Engineer: The target is the iron-only hydrogenase system regulator from Eubacteriales: MSAEVENRIAVISIIIEELKNAGRINELLSENAEHIIGRMGIPHRHRDLSIICIVLDAPMDVVSSLSGKIGMIDGVTSKTVTGKKSYKNQKPF

The starting antibody Fv, numbered sequentially along each chain (H: heavy, L: light; target residues unprefixed), is: VH: EVKLEESGGGLVQPGGSMKLSCVASGFKGYVYDINWVRQSPEKGLEWVAEIQINVYSDVTYYAESVKGRFTISSDKSKRSVYLQMNNLRAEDTGIYFCSLNLFGVIYWGQGTLVTVSS VL: QAVVTQESALTTSPGETVTLTCRSSTGAVTYFDGANWVQEKPDHLFTGLIGGTSYLIPGVPARFSGSLIGDKAALTITGAQTDDEAIYFCALLDDNLWVFGGGTKLTVL

A model of the two together, with the target as the first chain:
């Protein structure tokens, strides 16, 4: 018998106002790629900023860690919304 | 270690068809882009097609020079991307590379040679 | 359709700093053009260096950097080494289509 880690659905919304720092976000996303099931990006050229939404199917410690690391980046604003249901099957499909 | 392996190239006559394969391994993730890029002495590097892979839907883009003749597709369970090339022309001759873009991290394969000649 | 222009050749020496540039016919290069830099060595060995203008791809030596300088994307090699002798391509995104430059042959003497 082993402890089961349960997954949650989460959405991280990211606004990048210092575009030179987008590389750190790319690095963090690639390191967590196994947990990402969706990405939407809007290059909002009019305001010189970029918007990214990331959909995660992941354990909460992964969601929290990624959210925290993104939030530490200068010129980046993020918010995370977490679904209420947990899922025992860690494979997202 | 991420690895990209192209296959399916060879000699084909003008007007013929050929299907290239790209097998991507050594990475985890469900959201990524695969590009086909070709190299020839006459044109250097030329982007051919892209597939943006998602869990439920894929988006494809094509260079104008190949639109209507080439089709990019995927088999996600095999981590494979295919380039179906129809109505081939001499100017399609080149080394075809697949390239994996995983959230800005870019990997390249070794290429497979396509020769379109009588 | 954008035309992407690079220096055809540059020469440098070991230990020097060299900058390669990438220009677009449609206007100033910005972060939205997503400049990518790729190194080609014999025989057709391609290695990605920089993505998204300035993101150093993991495993690439720290002497490589990407930036915007004026209206251009730039690849800078700080402290060039003899094994940096290669052809360097940039690619820019033009309305969801990638456009490659002609490549810069860098000679390190």
């Amino acid at each position: 018998m082993s402890a089961e880690v349960e997954n949650r659905i989460a959405v991280i919304s990211i606004i990048i106002e210092e575009l030179k720092n987008a590389g750190r976000i790319n690095e963090l996303l690639s390191e967590n790629a196994e947990h990402i099931i969706g990405r939407m990006g809007i290059p909002h050229r009019h305001r010189d900023l970029s918007i990214i939404c990331i959909v995660l199917d992941a354990p909460m410690d992964v969601v929290s860690s990624l959210s925290g690391k993104i939030g530490m980046i200068d010129g980046v604003t993020s918010k995370t919304v977490t679904g209420k249901k947990s899922y025992k099957n860690q494979k997202p499909f | 270690e991420v690895k990209l392996e192209e296959s399916g190239g060879g000699l084909v006559q003008p007007g013929g068809s050929m299907k290239l394969s790209c097998v991507a391994s050594g990475f985890k993730g469900y959201v990524y882009d695969i590009n086909w890029v070709r190299q020839s002495p006459e044109k250097g590097l030329e982007w051919v097609a892209e597939i943006q892979i998602n869990v439920y839907s894929d988006v494809t883009y094509y260079a104008e020079s190949v639109k209507g003749r080439f089709t990019i597709s995927s088999d996600k369970s095999k981590r494979s991307v295919y380039l179906q090339m129809n109505n081939l022309r001499a100017e399609d001759t080149g080394i075809y590379f697949c390239s994996l873009n995983l959230f800005g991290v870019i990997y390249w394969g070794q290429g497979t040679l396509v020769t379109v000649s009588s | 359709q954008a035309v992407v222009t690079q220096e055809s050749a540059l020469t440098t020496s070991p230990g020097e700093t060299v900058t390669l540039t990438c220009r677009s016919s449609t206007g100033a290069v910005t972060y939205f053009d997503g400049a990518n830099w790729v190194q080609e060595k014999p025989d057709h060995l391609f290695t990605g260096l920089i993505g998204g203008t300035s993101y150093l791809i993991p495993g690439v030596p720290a002497r490589f950097s990407g930036s915007l300088i004026g209206d251009k994307a730039a690849l800078t090699i700080t402290g060039a080494q003899t094994d940096d002798e290669a052809i360097y391509f940039c690619a820019l995104l033009d309305d969801n289509l990638w456009v490659f430059g002609g490549g810069t042959k860098l000679t390190v003497l």

Analyst: All structures and binding effects here are model predictions, so experiments might show otherwise.

Engineer: Does the mutant with G to F at position H:104 outperform the starting design?

Analyst: Yes, it is predicted to bind better and becomes the current lead. This CDR-H3 glycine only grazes N26, whereas phenylalanine lies against A22, G23 and N26. Those small helix residues probably leave room for a ring.

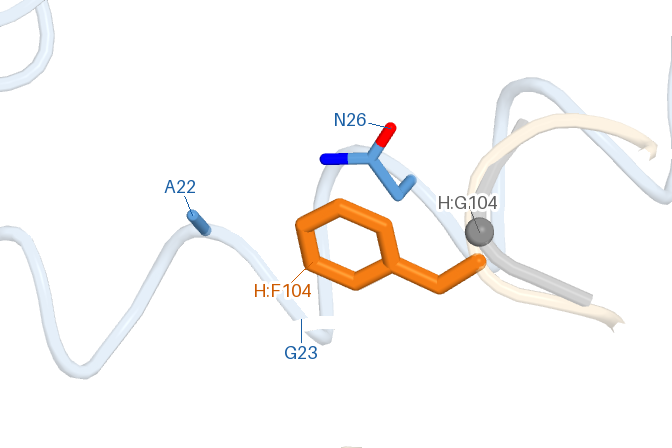
G to F at position H:104 beside A22, G23 and N26, with the old side chain gray, the new orange and target residues blue. These views use one predicted model apiece and draw its polar contacts as dashes; the text goes by what most predictions agree on, which may be fewer bonds.

Engineer: True or false: V to R at position H:105 plus F to L at position L:32 leaves binding about equal.

Analyst: False; predicted binding improves, and both carry forward. Arginine hydrogen-bonds to S30, which valine hardly reaches. In CDR-L1, leucine gives up H44 and L49 but keeps L19, P43, R45 and D48, while L:D33 gains a salt bridge to R45. Neither substitution can take sole credit.

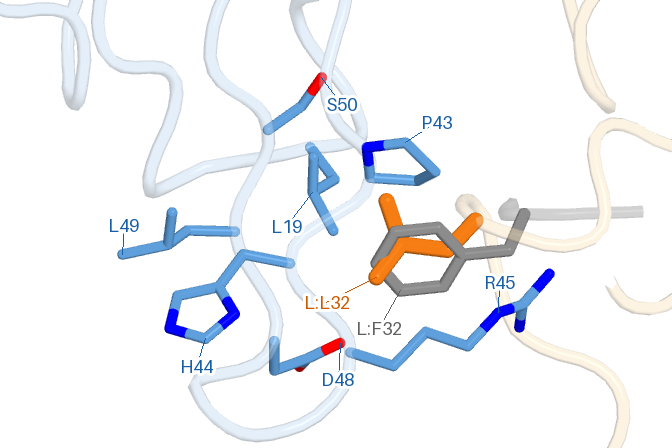
F to L at position L:32, near L19, P43, R45 and D48.

Engineer: Does L to F at position H:102 gain or lose affinity?

Analyst: Neither; predicted affinity is conserved, so the current lead stays. The ring reaches A33 where leucine has no stable contact, but that apparently adds little.

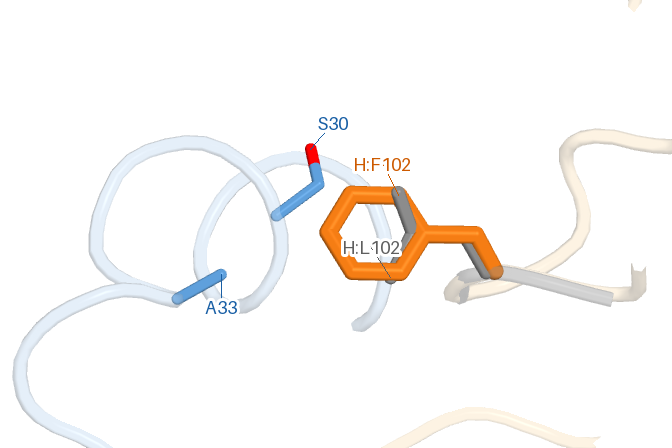
L to F at position H:102, near S30 and A33.

Engineer: Evaluate that substitution together with N to Q at position H:54.

Analyst: Computed affinity increases, making this the current lead. H:F102 again meets A33. The longer glutamine in CDR-H2 retains the G38 contact and the hydrogen bond to the R39 backbone, and also rests against R39. Since H:F102 alone is neutral, glutamine or the pairing likely explains the gain.

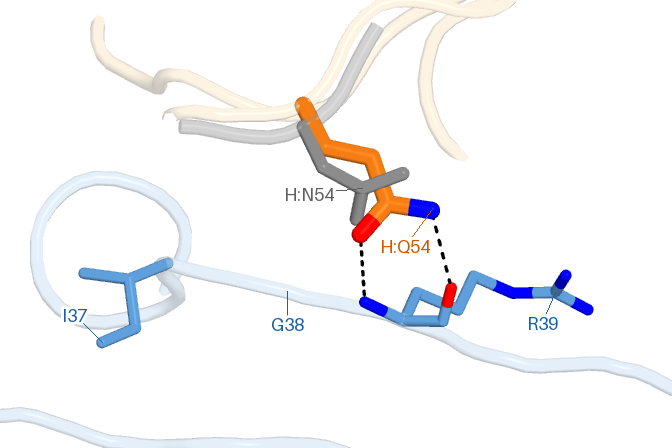
N to Q at position H:54, near I37, G38 and R39.

Engineer: Before I order G to H at position H:29 with V to K at position H:55, do they hurt binding?

Analyst: Yes, predicted binding suffers. Histidine picks up A33, but lysine loses valine's contacts with P92 and F93, despite keeping the backbone hydrogen bond to I37. A charged side chain may suit that nonpolar patch poorly.

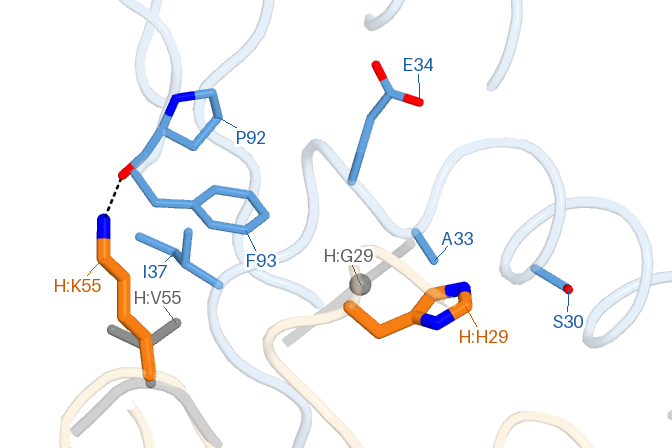
G to H at position H:29 and V to K at position H:55, near A33, I37, P92 and F93.

Engineer: Does R to I at position H:105 with Y to E at position L:31 outperform the current lead?

Analyst: No, it is predicted to underperform badly. Isoleucine cannot hydrogen-bond to S30. Glutamate keeps L19 but loses tyrosine's contact with K20, forming no salt bridge in return. Either loss could matter.

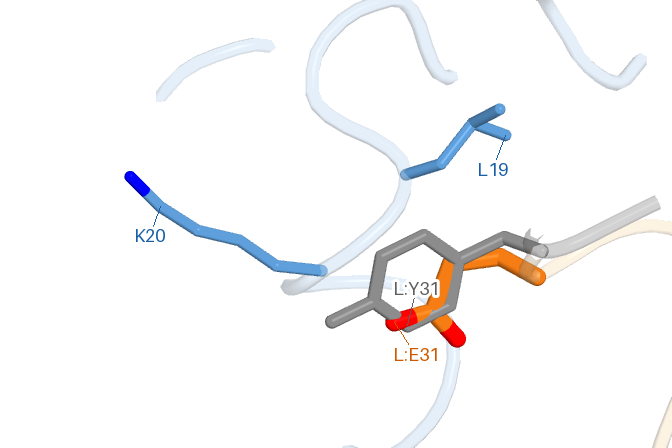
Y to E at position L:31, near L19 and K20.

Engineer: True or false: Y to F at position H:30 plus V to I at position H:31 binds about equally.

Analyst: False; modelled binding is worse. Phenylalanine preserves tyrosine's contacts with E34, P92 and F93, while isoleucine keeps R39 but loses I36 and G38. Extra bulk at H:31 is plausibly responsible, though the missing hydroxyl could contribute.

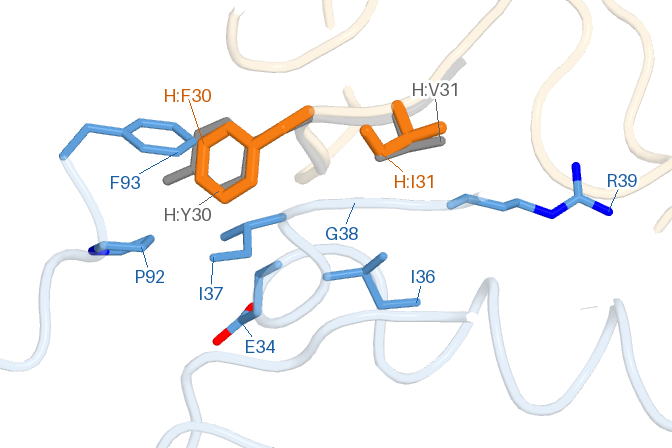
Y to F at position H:30 and V to I at position H:31, near E34, I36, G38, R39 and F93.

Engineer: Does Q to N at position H:54 with F to G at position H:104 gain or lose affinity?

Analyst: It loses predicted affinity. Asparagine keeps the backbone hydrogen bond but no longer lies against R39, and glycine leaves A22, G23 and N26 without the ring. Both reversions remove packing, consistent with the earlier gains.

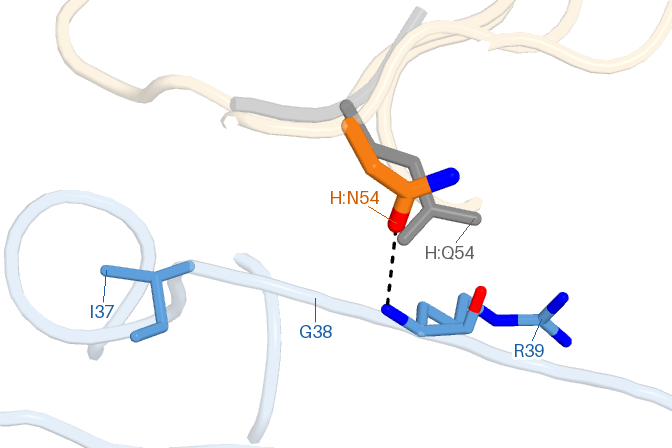
Q to N at position H:54, near I37, G38 and R39.

Engineer: Evaluate F to P at position H:103.

Analyst: Computed affinity decreases sharply. Phenylalanine spans N26, L29 and S30; proline keeps N26 and makes a backbone hydrogen bond to S30, but loses L29. H:R105 also loses its hydrogen bond and H:F104 leaves A22, suggesting that proline distorts the loop.

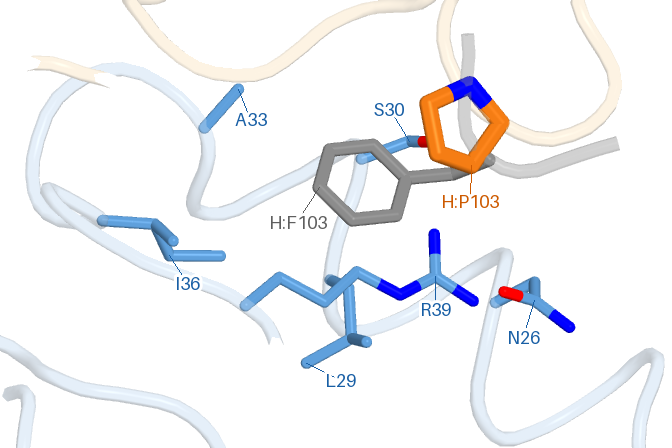
F to P at position H:103, near N26, L29 and S30.

Engineer: Would L to G at position L:32 hurt binding?

Analyst: Yes, severely in the prediction. The backbone hydrogen bond to R45 survives, but leucine's packing against L19, P43, R45 and D48 disappears. A new salt bridge from H:R105 to E27 apparently cannot compensate.

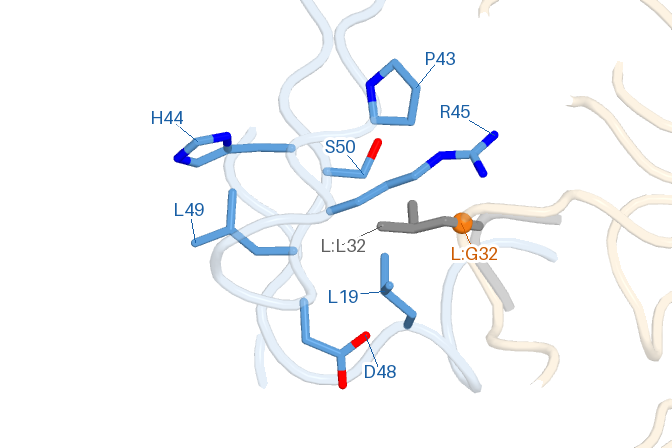
L to G at position L:32, near L19, P43, R45 and D48.

Engineer: Does S to Y at position L:54 with Y to D at position L:55 beat the current lead?

Analyst: No, it is expected to bind far worse. In CDR-L2, the new tyrosine settles against K20, which serine only brushes. Aspartate hydrogen-bonds to N26 but gives up G23 and E27, and H:F104 loses A22 and G23. Uncovering the helix and placing an acid near E27 may both be costly.

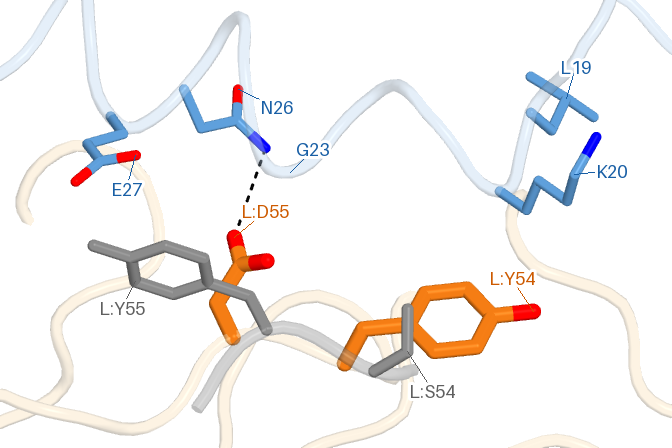
S to Y at position L:54 and Y to D at position L:55, near K20, G23, N26 and E27.

Engineer: True or false: Y to N at position H:30 plus Y to W at position L:31 leaves binding about equal.

Analyst: False; predicted binding is weaker. Tryptophan preserves the L19 and K20 contacts, whereas asparagine keeps F93 but loses E34 and P92. That points toward the missing H:30 ring without clearing tryptophan.

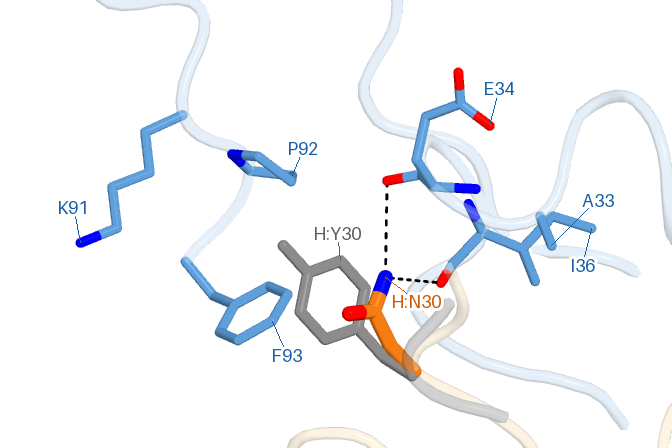
Y to N at position H:30, near E34, P92 and F93.

Engineer: Does F to A at position H:103 gain or lose affinity?

Analyst: It loses a great deal of predicted affinity. Alanine touches N26 and S30 but falls short of L29, and although H:F102 picks up L29 and S30, that is no rescue. With the proline result, this suggests H:103 needs hydrophobic bulk.

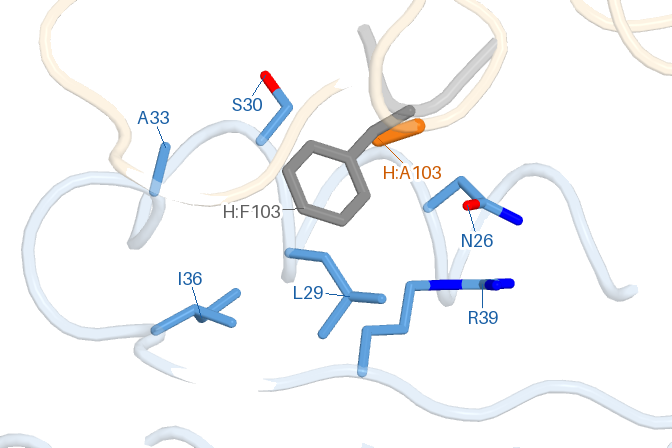
F to A at position H:103, near N26, L29 and S30.

Engineer: Evaluate F to G at position H:104 with Y to E at position L:31.

Analyst: Modelled affinity decreases. Glycine again gives up A22, G23 and N26, and glutamate again loses K20. The drop is smaller than when this glutamate accompanies H:I105, hinting that H:R105 matters, though no mutant isolates it.

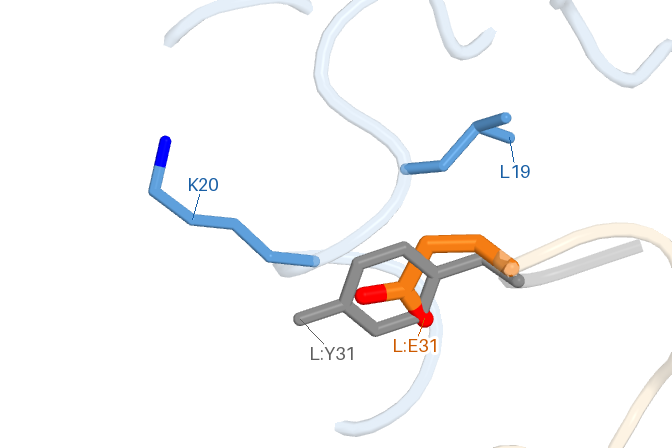
Y to E at position L:31, beside L19 and K20.

Engineer: Before I order L to S at position L:32, does it hurt binding?

Analyst: Yes, predicted binding suffers greatly. Serine keeps its contact and backbone hydrogen bond with R45 but loses L19, P43 and D48. Like glycine, it seems too small to fill this site.

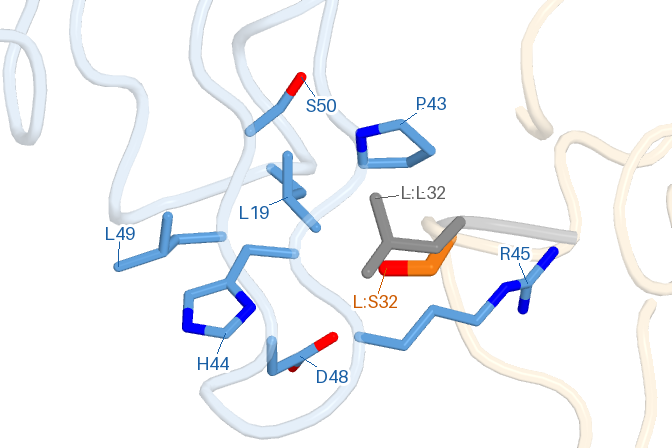
L to S at position L:32, near L19, P43, R45 and D48.

Engineer: Does Y to G at position H:30 with F to S at position H:103 outperform the current lead?

Analyst: No, its computed binding is far weaker. Glycine loses E34 and P92 and merely skims F93, while serine retains only S30. This fits the earlier losses on removing either ring.

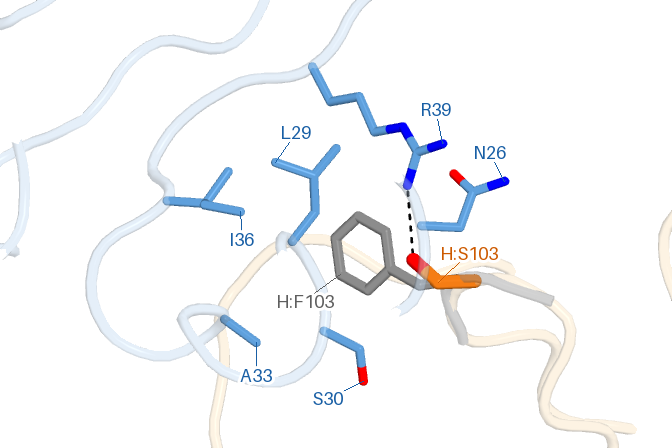
F to S at position H:103, near N26, L29 and S30.

Engineer: Which design is best overall?

Analyst: The one carrying H:Q54, H:F102, H:F104, H:R105 and L:L32, predicted to bind far better than the start, with a confidently modelled interface: VH: EVKLEESGGGLVQPGGSMKLSCVASGFKGYVYDINWVRQSPEKGLEWVAEIQIQVYSDVTYYAESVKGRFTISSDKSKRSVYLQMNNLRAEDTGIYFCSLNFFFRIYWGQGTLVTVSS VL: QAVVTQESALTTSPGETVTLTCRSSTGAVTYLDGANWVQEKPDHLFTGLIGGTSYLIPGVPARFSGSLIGDKAALTITGAQTDDEAIYFCALLDDNLWVFGGGTKLTVL

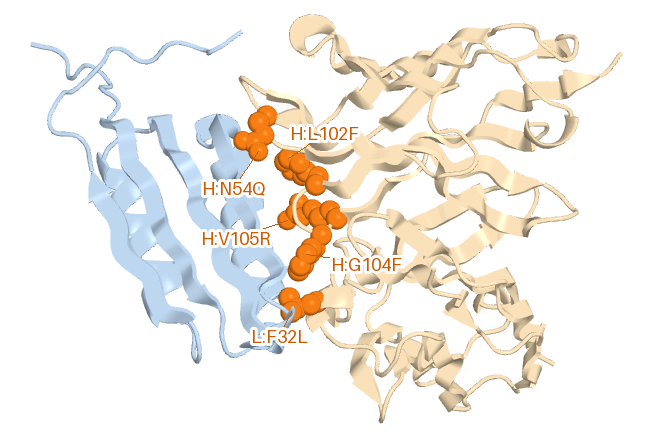
The final complex, target pale blue and binder pale orange, with side chains that differ from the start as orange spheres.

Engineer: What does this target want from a binder?

Analyst: The predictions favor rings along the target's helix, H:F103 at L29 and H:F104 at A22 and G23, plus a hydrophobic side chain such as leucine at L:32, between L19, P43 and R45. Those positions have the clearest evidence.

Paired substitutions support H:Q54 against R39, H:R105 hydrogen-bonding to S30, compact valines at H:31 and H:55, and tyrosines at H:30, L:31 and L:55. H:F102 adds little alone.

The predictions argue against shrinking H:103 or L:32, even when a backbone hydrogen bond is present, and more tentatively against charge at H:55 or acids at L:31 and L:55.